# Fitting a minibinder to a DUF3805 protein

A phenylalanine rises from one of the target's strands, offering a flat, oily surface for a binder helix to lean on. It belongs to a DUF3805 domain-containing protein from Planctomycetota, and neighbouring strands, loops and a helix with acidic side chains complete the site.

Target sequence: MVAQFEEAGVRFKYPENWRLEREENESGWTVSVHSPETAFLMLCLREDMPRTDEMAETALEALREEYPDLEAEDCVDSLAGQPAIGHDIRFFSFDLTNTCWTRSFYSTQGTVLLLCQFNDLETDRNEPVLRAICASLEVENE

The 70-residue starting minibinder: MKKEKQKRKKKLYKVLKKEFKKFLKSKGIDVDADKYLKSSAEVIEGLNIDQLKALFEQLRTMLIIKKALQ

Predicted starting complex, target first:
Amino acid sequence: MVAQFEEAGVRFKYPENWRLEREENESGWTVSVHSPETAFLMLCLREDMPRTDEMAETALEALREEYPDLEAEDCVDSLAGQPAIGHDIRFFSFDLTNTCWTRSFYSTQGTVLLLCQFNDLETDRNEPVLRAICASLEVENE
Amino acid sequence: MKKEKQKRKKKLYKVLKKEFKKFLKSKGIDVDADKYLKSSAEVIEGLNIDQLKALFEQLRTMLIIKKALQ
Repeated sequence: MVAQFEEAGVRFKYPENWRLEREENESGWTVSVHSPETAFLMLCLREDMPRTDEMAETALEALREEYPDLEAEDCVDSLAGQPAIGHDIRFFSFDLTNTCWTRSFYSTQGTVLLLCQFNDLETDRNEPVLRAICASLEVENE
Repeated sequence: MKKEKQKRKKKLYKVLKKEFKKFLKSKGIDVDADKYLKSSAEVIEGLNIDQLKALFEQLRTMLIIKKALQ
């Protein structure tokens, strides 16, 4: 059973039992969907169109400030049929390994940053769900 | 034994929530902490101690990224 989010030409599907939160910002908006456990996906759209590498680096540096020993690998990927850049990030907290994927791409309404996070207690259950949500992503380019 | 584990989880939850509120204040993040949390009973029943710690760490991650991207 699946719910859908759609705003400004960006849409994705997520499990109905995940909780959606949305916030308006001055330069755009942020939506997040939260598993019943701790995994989550967040999508931020900036209408002022910062560069995708700047979006990804901003997220990485914010995490590095809190987790100075994090490990990050540069990634080039495809989301919604278009190029996306970002990082695969791993960090320890409370003796758990956390995995964080960031991907940024342009849309007609703004620059998007997509972030997914889960820990190693939830990998078998929630990593496939996060991958399915990402696979459902559609972005209007006109 | 269940009662003892539940008492430990309740104490840990209170400590973590207090530290989460202090974290939000120290970062200048003006949000209602309860908005991002399920009810205390659901959190305590649904998560073990490691997951409870992980919940607050993942909320911290989400909120620092949100703030950084604004």

The binder meets the target mainly through its third helix. All structures and binding outcomes here are computer predictions rather than measurements. Each variant makes one or more replacements in the incumbent, the best binder so far, and is compared with it.

## 1. p.Gln51Ser

What verdict would you give p.Gln51Ser? Neutral; predicted binding is flat. On binder helix 3, Gln51 only grazes target Glu37, Thr38 and Leu121, and serine still brushes the latter two. There seems to be little to lose, and the starting design remains the incumbent.

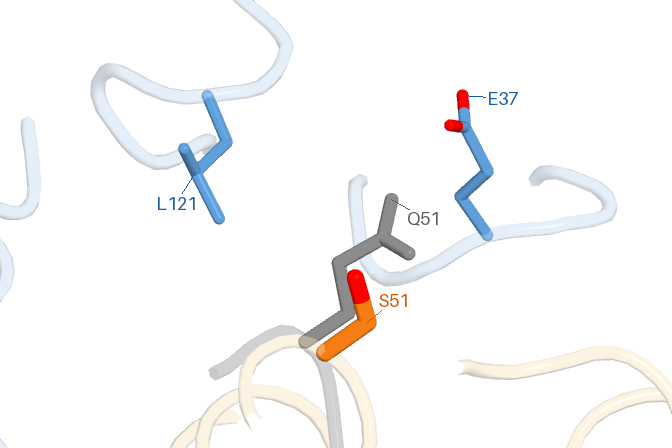
p.Gln51Ser beside target Glu37 and Leu121, with the old side chain gray, the new one orange and target residues blue. Dashes in these pictures mark polar contacts in a single prediction; the text goes by what most predictions agree on, which may be fewer bonds.

## 2. p.Ser40Tyr/p.Arg60Lys

Does the binder bind better with p.Ser40Tyr/p.Arg60Lys? Yes, far better in the prediction. On binder helix 2, Ser40 has no lasting partner, whereas tyrosine reaches target Arg19 and hydrogen-bonds to Glu21. On helix 3, Lys60 keeps arginine's salt bridge to target Glu66 and also lies against it.

Binder Leu16 and Phe23 settle onto target Phe94 and Glu66, respectively. The added aromatic surface may help, but neither replacement is tested alone. Both enter the new incumbent.

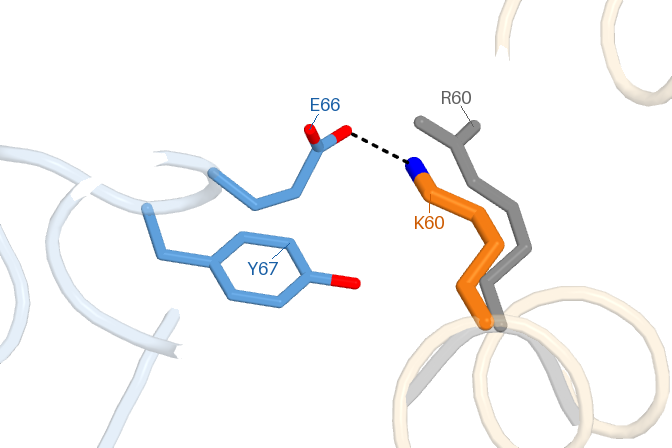
p.Arg60Lys beside target Glu66 and Tyr67.

## 3. p.Gln58Ala

Is p.Gln58Ala likely to hurt the interaction? No, it is predicted to help. Gln58, midway along binder helix 3, hydrogen-bonds to target His34 and rests on Thr38 and Phe40. Alanine keeps only Phe40.

Meanwhile, binder Tyr40 gains hydrogen bonds to target Arg19 and His34, and binder Val43 meets target Pro36. A small side chain may let the surrounding surfaces fit more comfortably. Ala58 is carried forward.

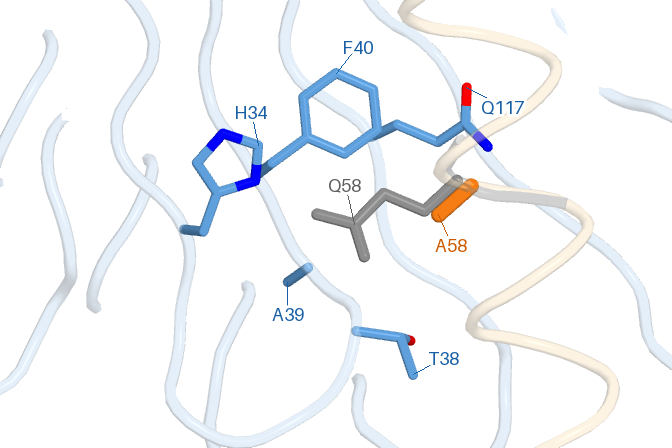
p.Gln58Ala among target His34, Thr38, Ala39, Phe40 and Gln117.

## 4. p.Val43Phe

Should you prioritize p.Val43Phe? No, deprioritize it; predicted binding falls. On binder helix 2, phenylalanine keeps valine's contact with target Pro36 and adds Glu37, but binder Tyr40 loses its hydrogen bond to target His34. The bulky, nonpolar ring may sit awkwardly against this acidic loop. Val43 stays.

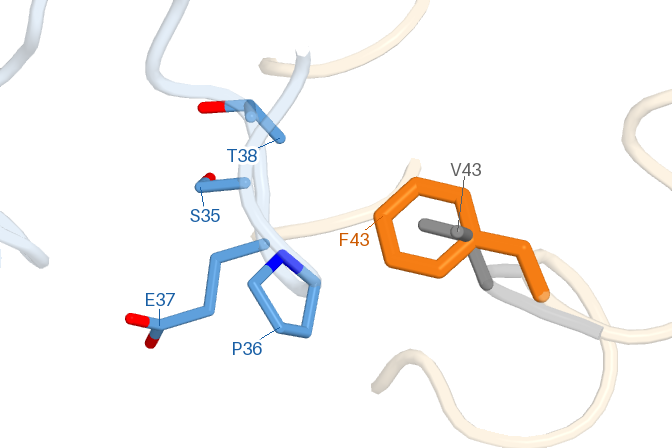
p.Val43Phe beside target Ser35, Pro36, Glu37 and Thr38.

## 5. p.Ala58Tyr/p.Thr61Met

How would you judge p.Ala58Tyr/p.Thr61Met? Strongly unfavourable; modelled binding drops sharply. On binder helix 3, Tyr58 spreads beyond target Phe40 to His34, Thr38 and Ala39, hydrogen-bonding to His34 while binder Tyr40 loses that bond. Binder Met61 adds target Phe40, Phe91 and Cys100 but gives up threonine's hydrogen bond to Gln117.

Crowding or lost polar contacts could outweigh the extra packing, although the pair leaves the cause unresolved. The incumbent stands.

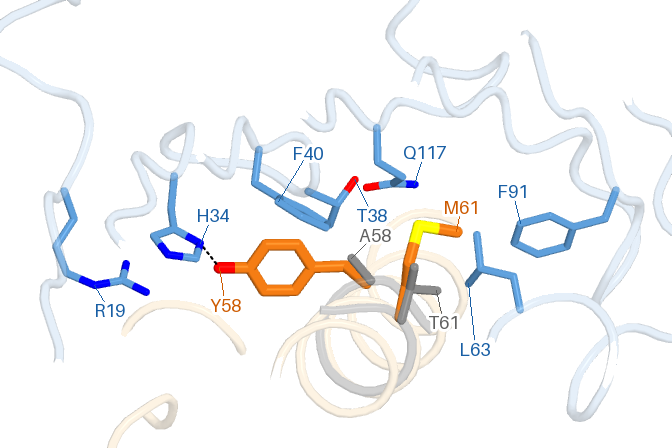
p.Ala58Tyr/p.Thr61Met among target His34, Thr38, Phe40, Leu63, Phe91 and Gln117.

## 6. p.Leu69Met

Does p.Leu69Met improve binding? No, it is predicted to stay about the same. At the end of binder helix 3, Leu69 nestles against target Cys44, Thr58 and Leu113, while its backbone hydrogen-bonds to Arg46. Methionine preserves all this and reaches target Met55 and Ala59, apparently to no advantage. Leu69 stays.

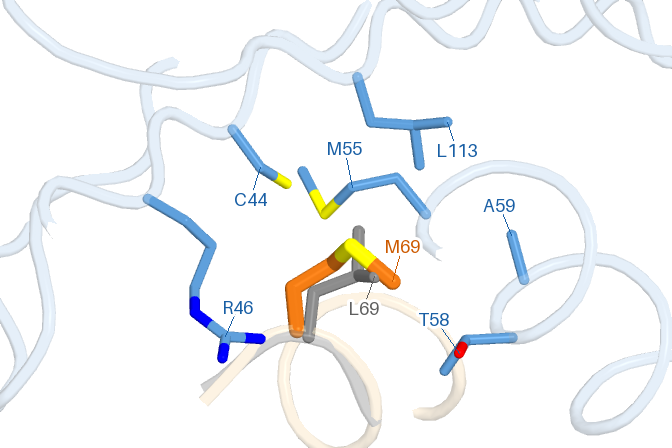
p.Leu69Met among target Cys44, Arg46, Met55, Thr58, Ala59 and Leu113.

## 7. p.Leu16Gly/p.Val43Gly

Would you expect p.Leu16Gly/p.Val43Gly to hurt? Yes, the computed interaction weakens. Binder helix 1 loses Leu16's light touch on target Phe94, and binder Gly43 only skims target Pro36, where valine sits firmly. Binder Lys60 also loses its salt bridge to target Glu66.

Glycine removes nonpolar surface and tends to loosen helices, so either replacement could be responsible. Neither is kept.

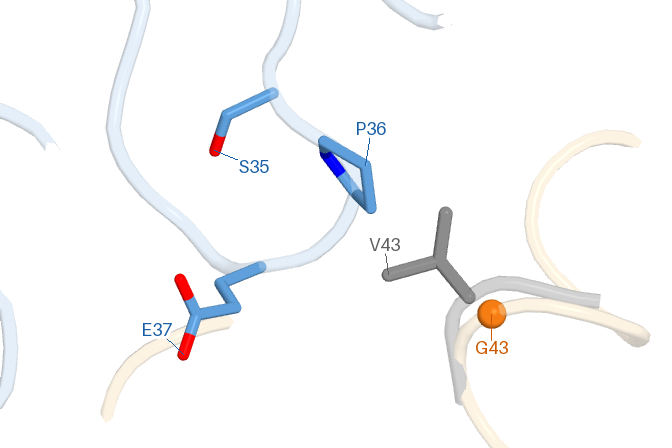
p.Val43Gly beside target Ser35, Pro36 and Glu37.

## 8. p.Tyr40Trp/p.Leu69Met

Does p.Tyr40Trp/p.Leu69Met deserve priority? Not particularly; predicted binding is unchanged. Binder Trp40 lies against target Arg19 and His34 without tyrosine's hydrogen bonds, while the backbone of binder Ser39 bonds to that arginine. Binder Met69 again extends to target Met55 and Ala59. The new contacts may offset the lost ones, and the incumbent holds.

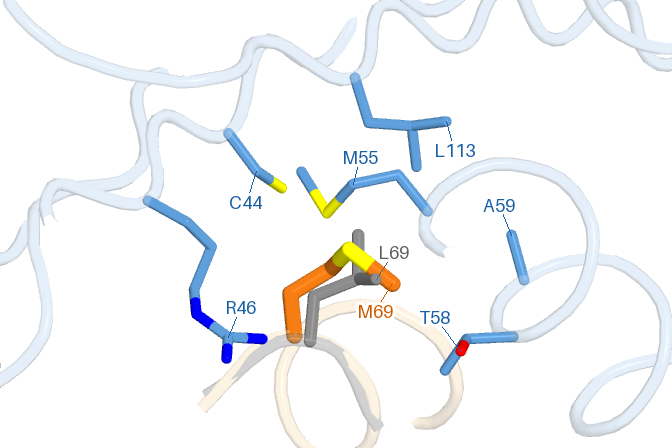
p.Leu69Met surrounded by target Cys44, Arg46, Met55, Thr58, Ala59 and Leu113.

## 9. p.Lys27Arg/p.Tyr40Trp

What is your verdict on p.Lys27Arg/p.Tyr40Trp? Neutral; computed binding is level. On binder helix 1, arginine maintains lysine's salt bridges to target Glu65 and Glu66, suggesting that either positive side chain suits this acidic patch. Binder Trp40 again trades hydrogen bonds for ring contact with target His34. Neither is adopted.

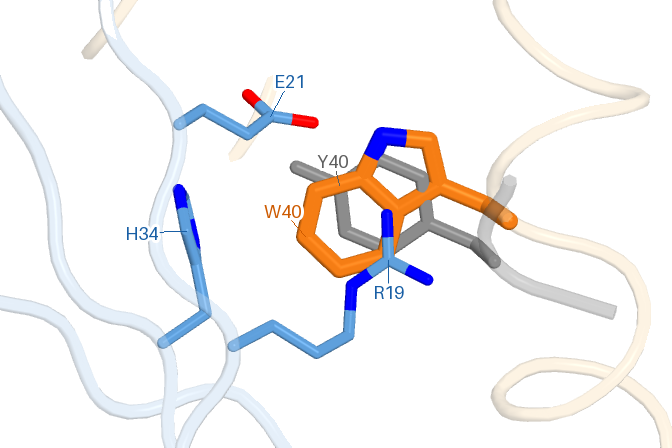
p.Tyr40Trp beside target Arg19, Glu21 and His34.

## 10. p.Leu69Thr

Is binding better with p.Leu69Thr? No, about the same in the model. Binder Thr69 gives up leucine's packing against target Cys44, Thr58 and Leu113 but keeps the backbone hydrogen bond to Arg46. Since both longer and shorter residues are tolerated, side-chain packing here seems to matter little. The incumbent keeps leucine.

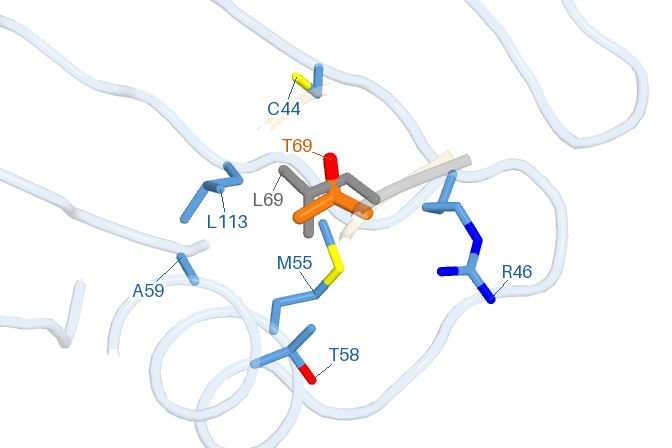
p.Leu69Thr among target Cys44, Arg46, Thr58 and Leu113.

## 11. p.Asp50Gly/p.Ile64Val

Could you say whether p.Asp50Gly/p.Ile64Val hurts the interaction? Probably not; predicted binding holds steady. On binder helix 3, Gly50 loses aspartate's faint contact with target Leu96 and Leu121. Binder Val64 lacks isoleucine's hold on target Leu63 and merely brushes Ala62 and Glu66.

Binder Lys60 loses its salt bridge too, and the contacts do not explain why these losses are tolerated. The incumbent remains.

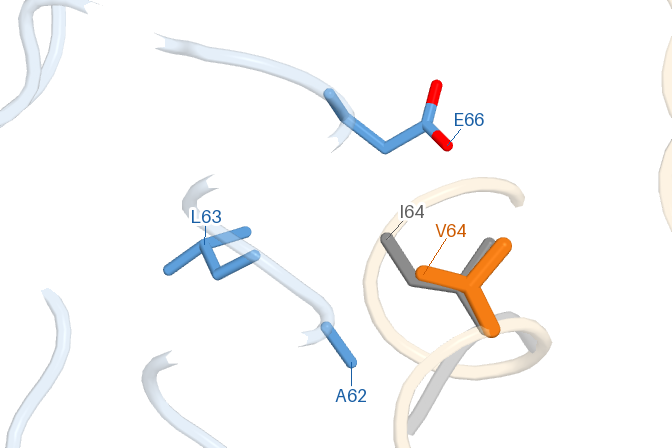
p.Ile64Val beside target Ala62, Leu63 and Glu66.

## 12. p.Asp50Arg

Should p.Asp50Arg move up your list of binders to make? There is no particular reason; modelled binding is unchanged. Where binder Asp50 hardly reaches the target, arginine forms a salt bridge with target Asp95 and leans on Leu121. Competition from water may make this peripheral charge pair worth little. Asp50 stays.

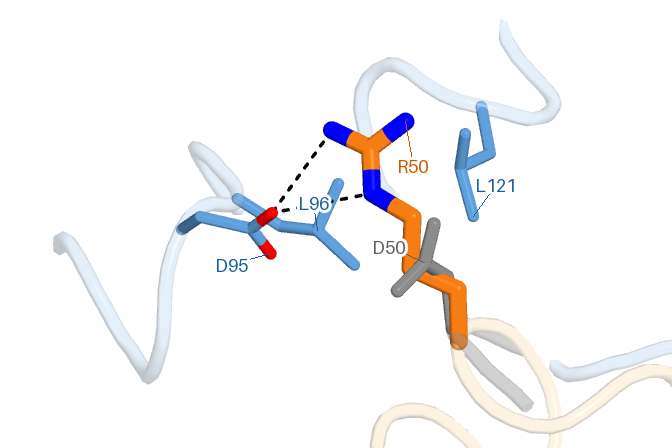
p.Asp50Arg beside target Asp95, Leu96 and Leu121.

## 13. p.Gln70Ser

How would you rate p.Gln70Ser? Neutral; expected binding is flat. The binder's last residue lies just beyond helix 3 and touches target Asn25 with either side chain. Chain ends are often mobile, which may explain the indifference. The incumbent keeps Gln70.

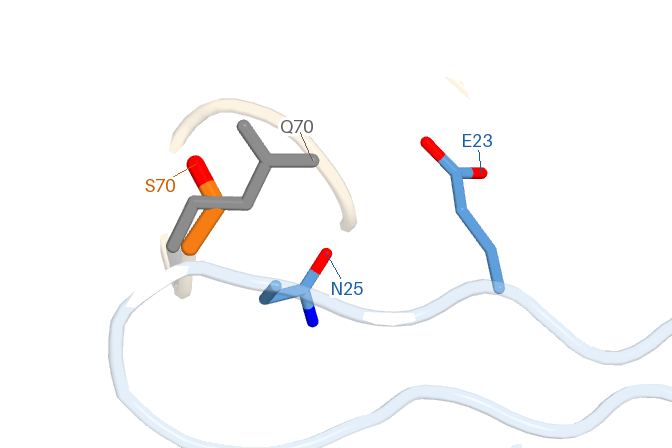
p.Gln70Ser beside target Glu23 and Asn25.

## 14. p.Val43Met/p.Lys53Asn

Does the binder do better with p.Val43Met/p.Lys53Asn? No, predicted binding is worse. Binder Met43 exchanges valine's steady contact with target Pro36 for glancing ones around that loop. On binder helix 3, Asn53 scarcely reaches target Phe94, against which lysine's long chain rests. Either loss of packing could account for the decline, and neither replacement is kept.

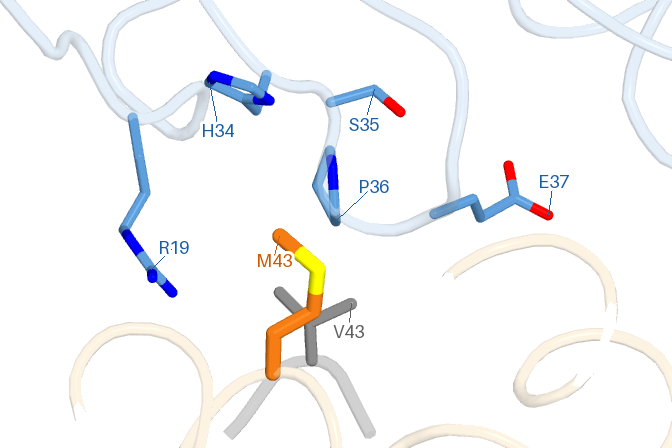
p.Val43Met near target Arg19, His34, Ser35, Pro36 and Glu37.

## 15. p.Thr61Tyr

Is p.Thr61Tyr likely to do harm? No, the predicted interaction stays about the same. Binder Tyr61 retains threonine's contact with target Leu63 and a hydrogen bond to Gln117, adding Phe40, Tyr67 and Phe91. These aromatic contacts may be offset by nearby losses, including the salt bridge from binder Lys60 to target Glu66. Thr61 stays.

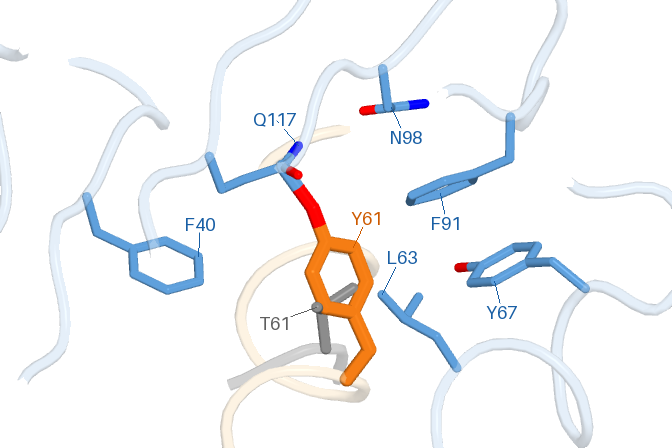
p.Thr61Tyr among target Phe40, Leu63, Tyr67, Phe91 and Gln117.

## 16. p.Met62Trp

Would you prioritize p.Met62Trp? No, set it aside; computed binding falls. On binder helix 3, tryptophan keeps methionine's partners, target His34 and Phe40, and adds Thr30, Ser32 and Met42. However, binder Tyr40, Lys60 and Ile64 lose interactions with target His34, Glu66 and Leu63, respectively. The rigid ring may wedge the helix out of position, and Met62 is retained.

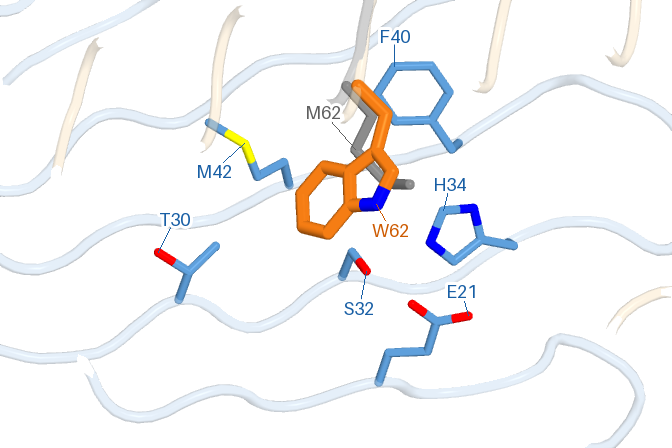
p.Met62Trp among target Thr30, Ser32, His34, Phe40 and Met42.

## 17. p.Glu57Asp

What verdict does p.Glu57Asp earn? Favourable; predicted binding goes up. On binder helix 3, aspartate keeps glutamate's hydrogen bonds to target Tyr67 and Ser93, and its packing shifts from Ser93 and Phe94 to Tyr67, Phe91 and Phe94.

Binder Leu47, Ala54 and Thr61 gain contacts with target Thr38, Asn119 and Phe40, respectively, suggesting that the shorter side chain draws the helix closer. The variant becomes the incumbent even though binder Tyr40 loses its hydrogen bonds to target Arg19 and Glu21.

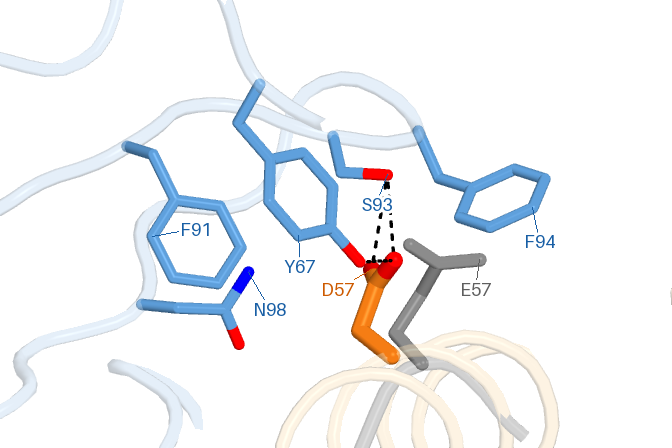
p.Glu57Asp among target Tyr67, Phe91, Ser93, Phe94 and Asn98.

## What the target asks of a binder

The best design overall carries p.Ser40Tyr/p.Glu57Asp/p.Gln58Ala/p.Arg60Lys. Its interface is modelled with confidence, and it is predicted to bind far better than the start.

Final sequence: MKKEKQKRKKKLYKVLKKEFKKFLKSKGIDVDADKYLKSYAEVIEGLNIDQLKALFDALKTMLIIKKALQ

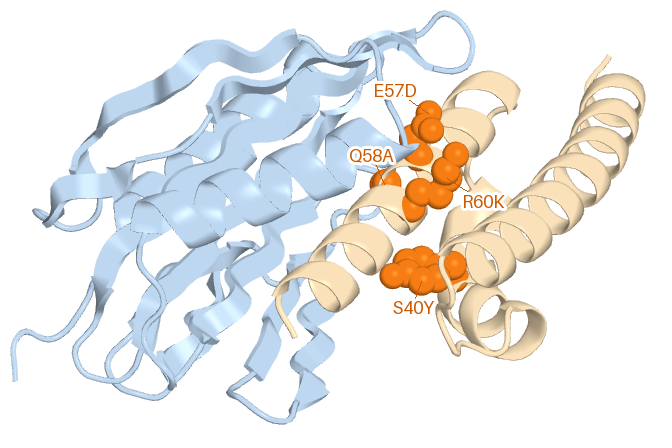
The final complex, with the target pale blue, the binder pale orange and side chains that differ from the start as orange spheres.

The predictions favour a closely seated third helix with short side chains at two binder positions: Asp57, hydrogen-bonding to target Tyr67 and Ser93, and Ala58, over target Phe40. Binder Thr61, Met62 and Ile65 cover the nonpolar surface around target Phe40, Met42 and Leu63. Methionine is preferred to tryptophan at binder position 62, while position 61 accepts threonine or tyrosine, both able to hydrogen-bond to target Gln117.

Around this core, the favoured binder keeps Val43, rests Leu16 and Lys53 on target Phe94, and offers positive charges at positions 27 and 60 to the target's acidic helix. Binder Tyr40 and Lys60 are best kept together: they share the largest predicted gain, although Tyr40 has no steady target contact in the final model.

The predictions discourage large rings at binder positions 43 and 62, paired bulk at 58 and 61, and paired replacements that loosen the contacts with target Pro36 and Phe94. Binder positions 50, 51, 69 and 70 appear tolerant, and adding contacts does not by itself improve predicted binding.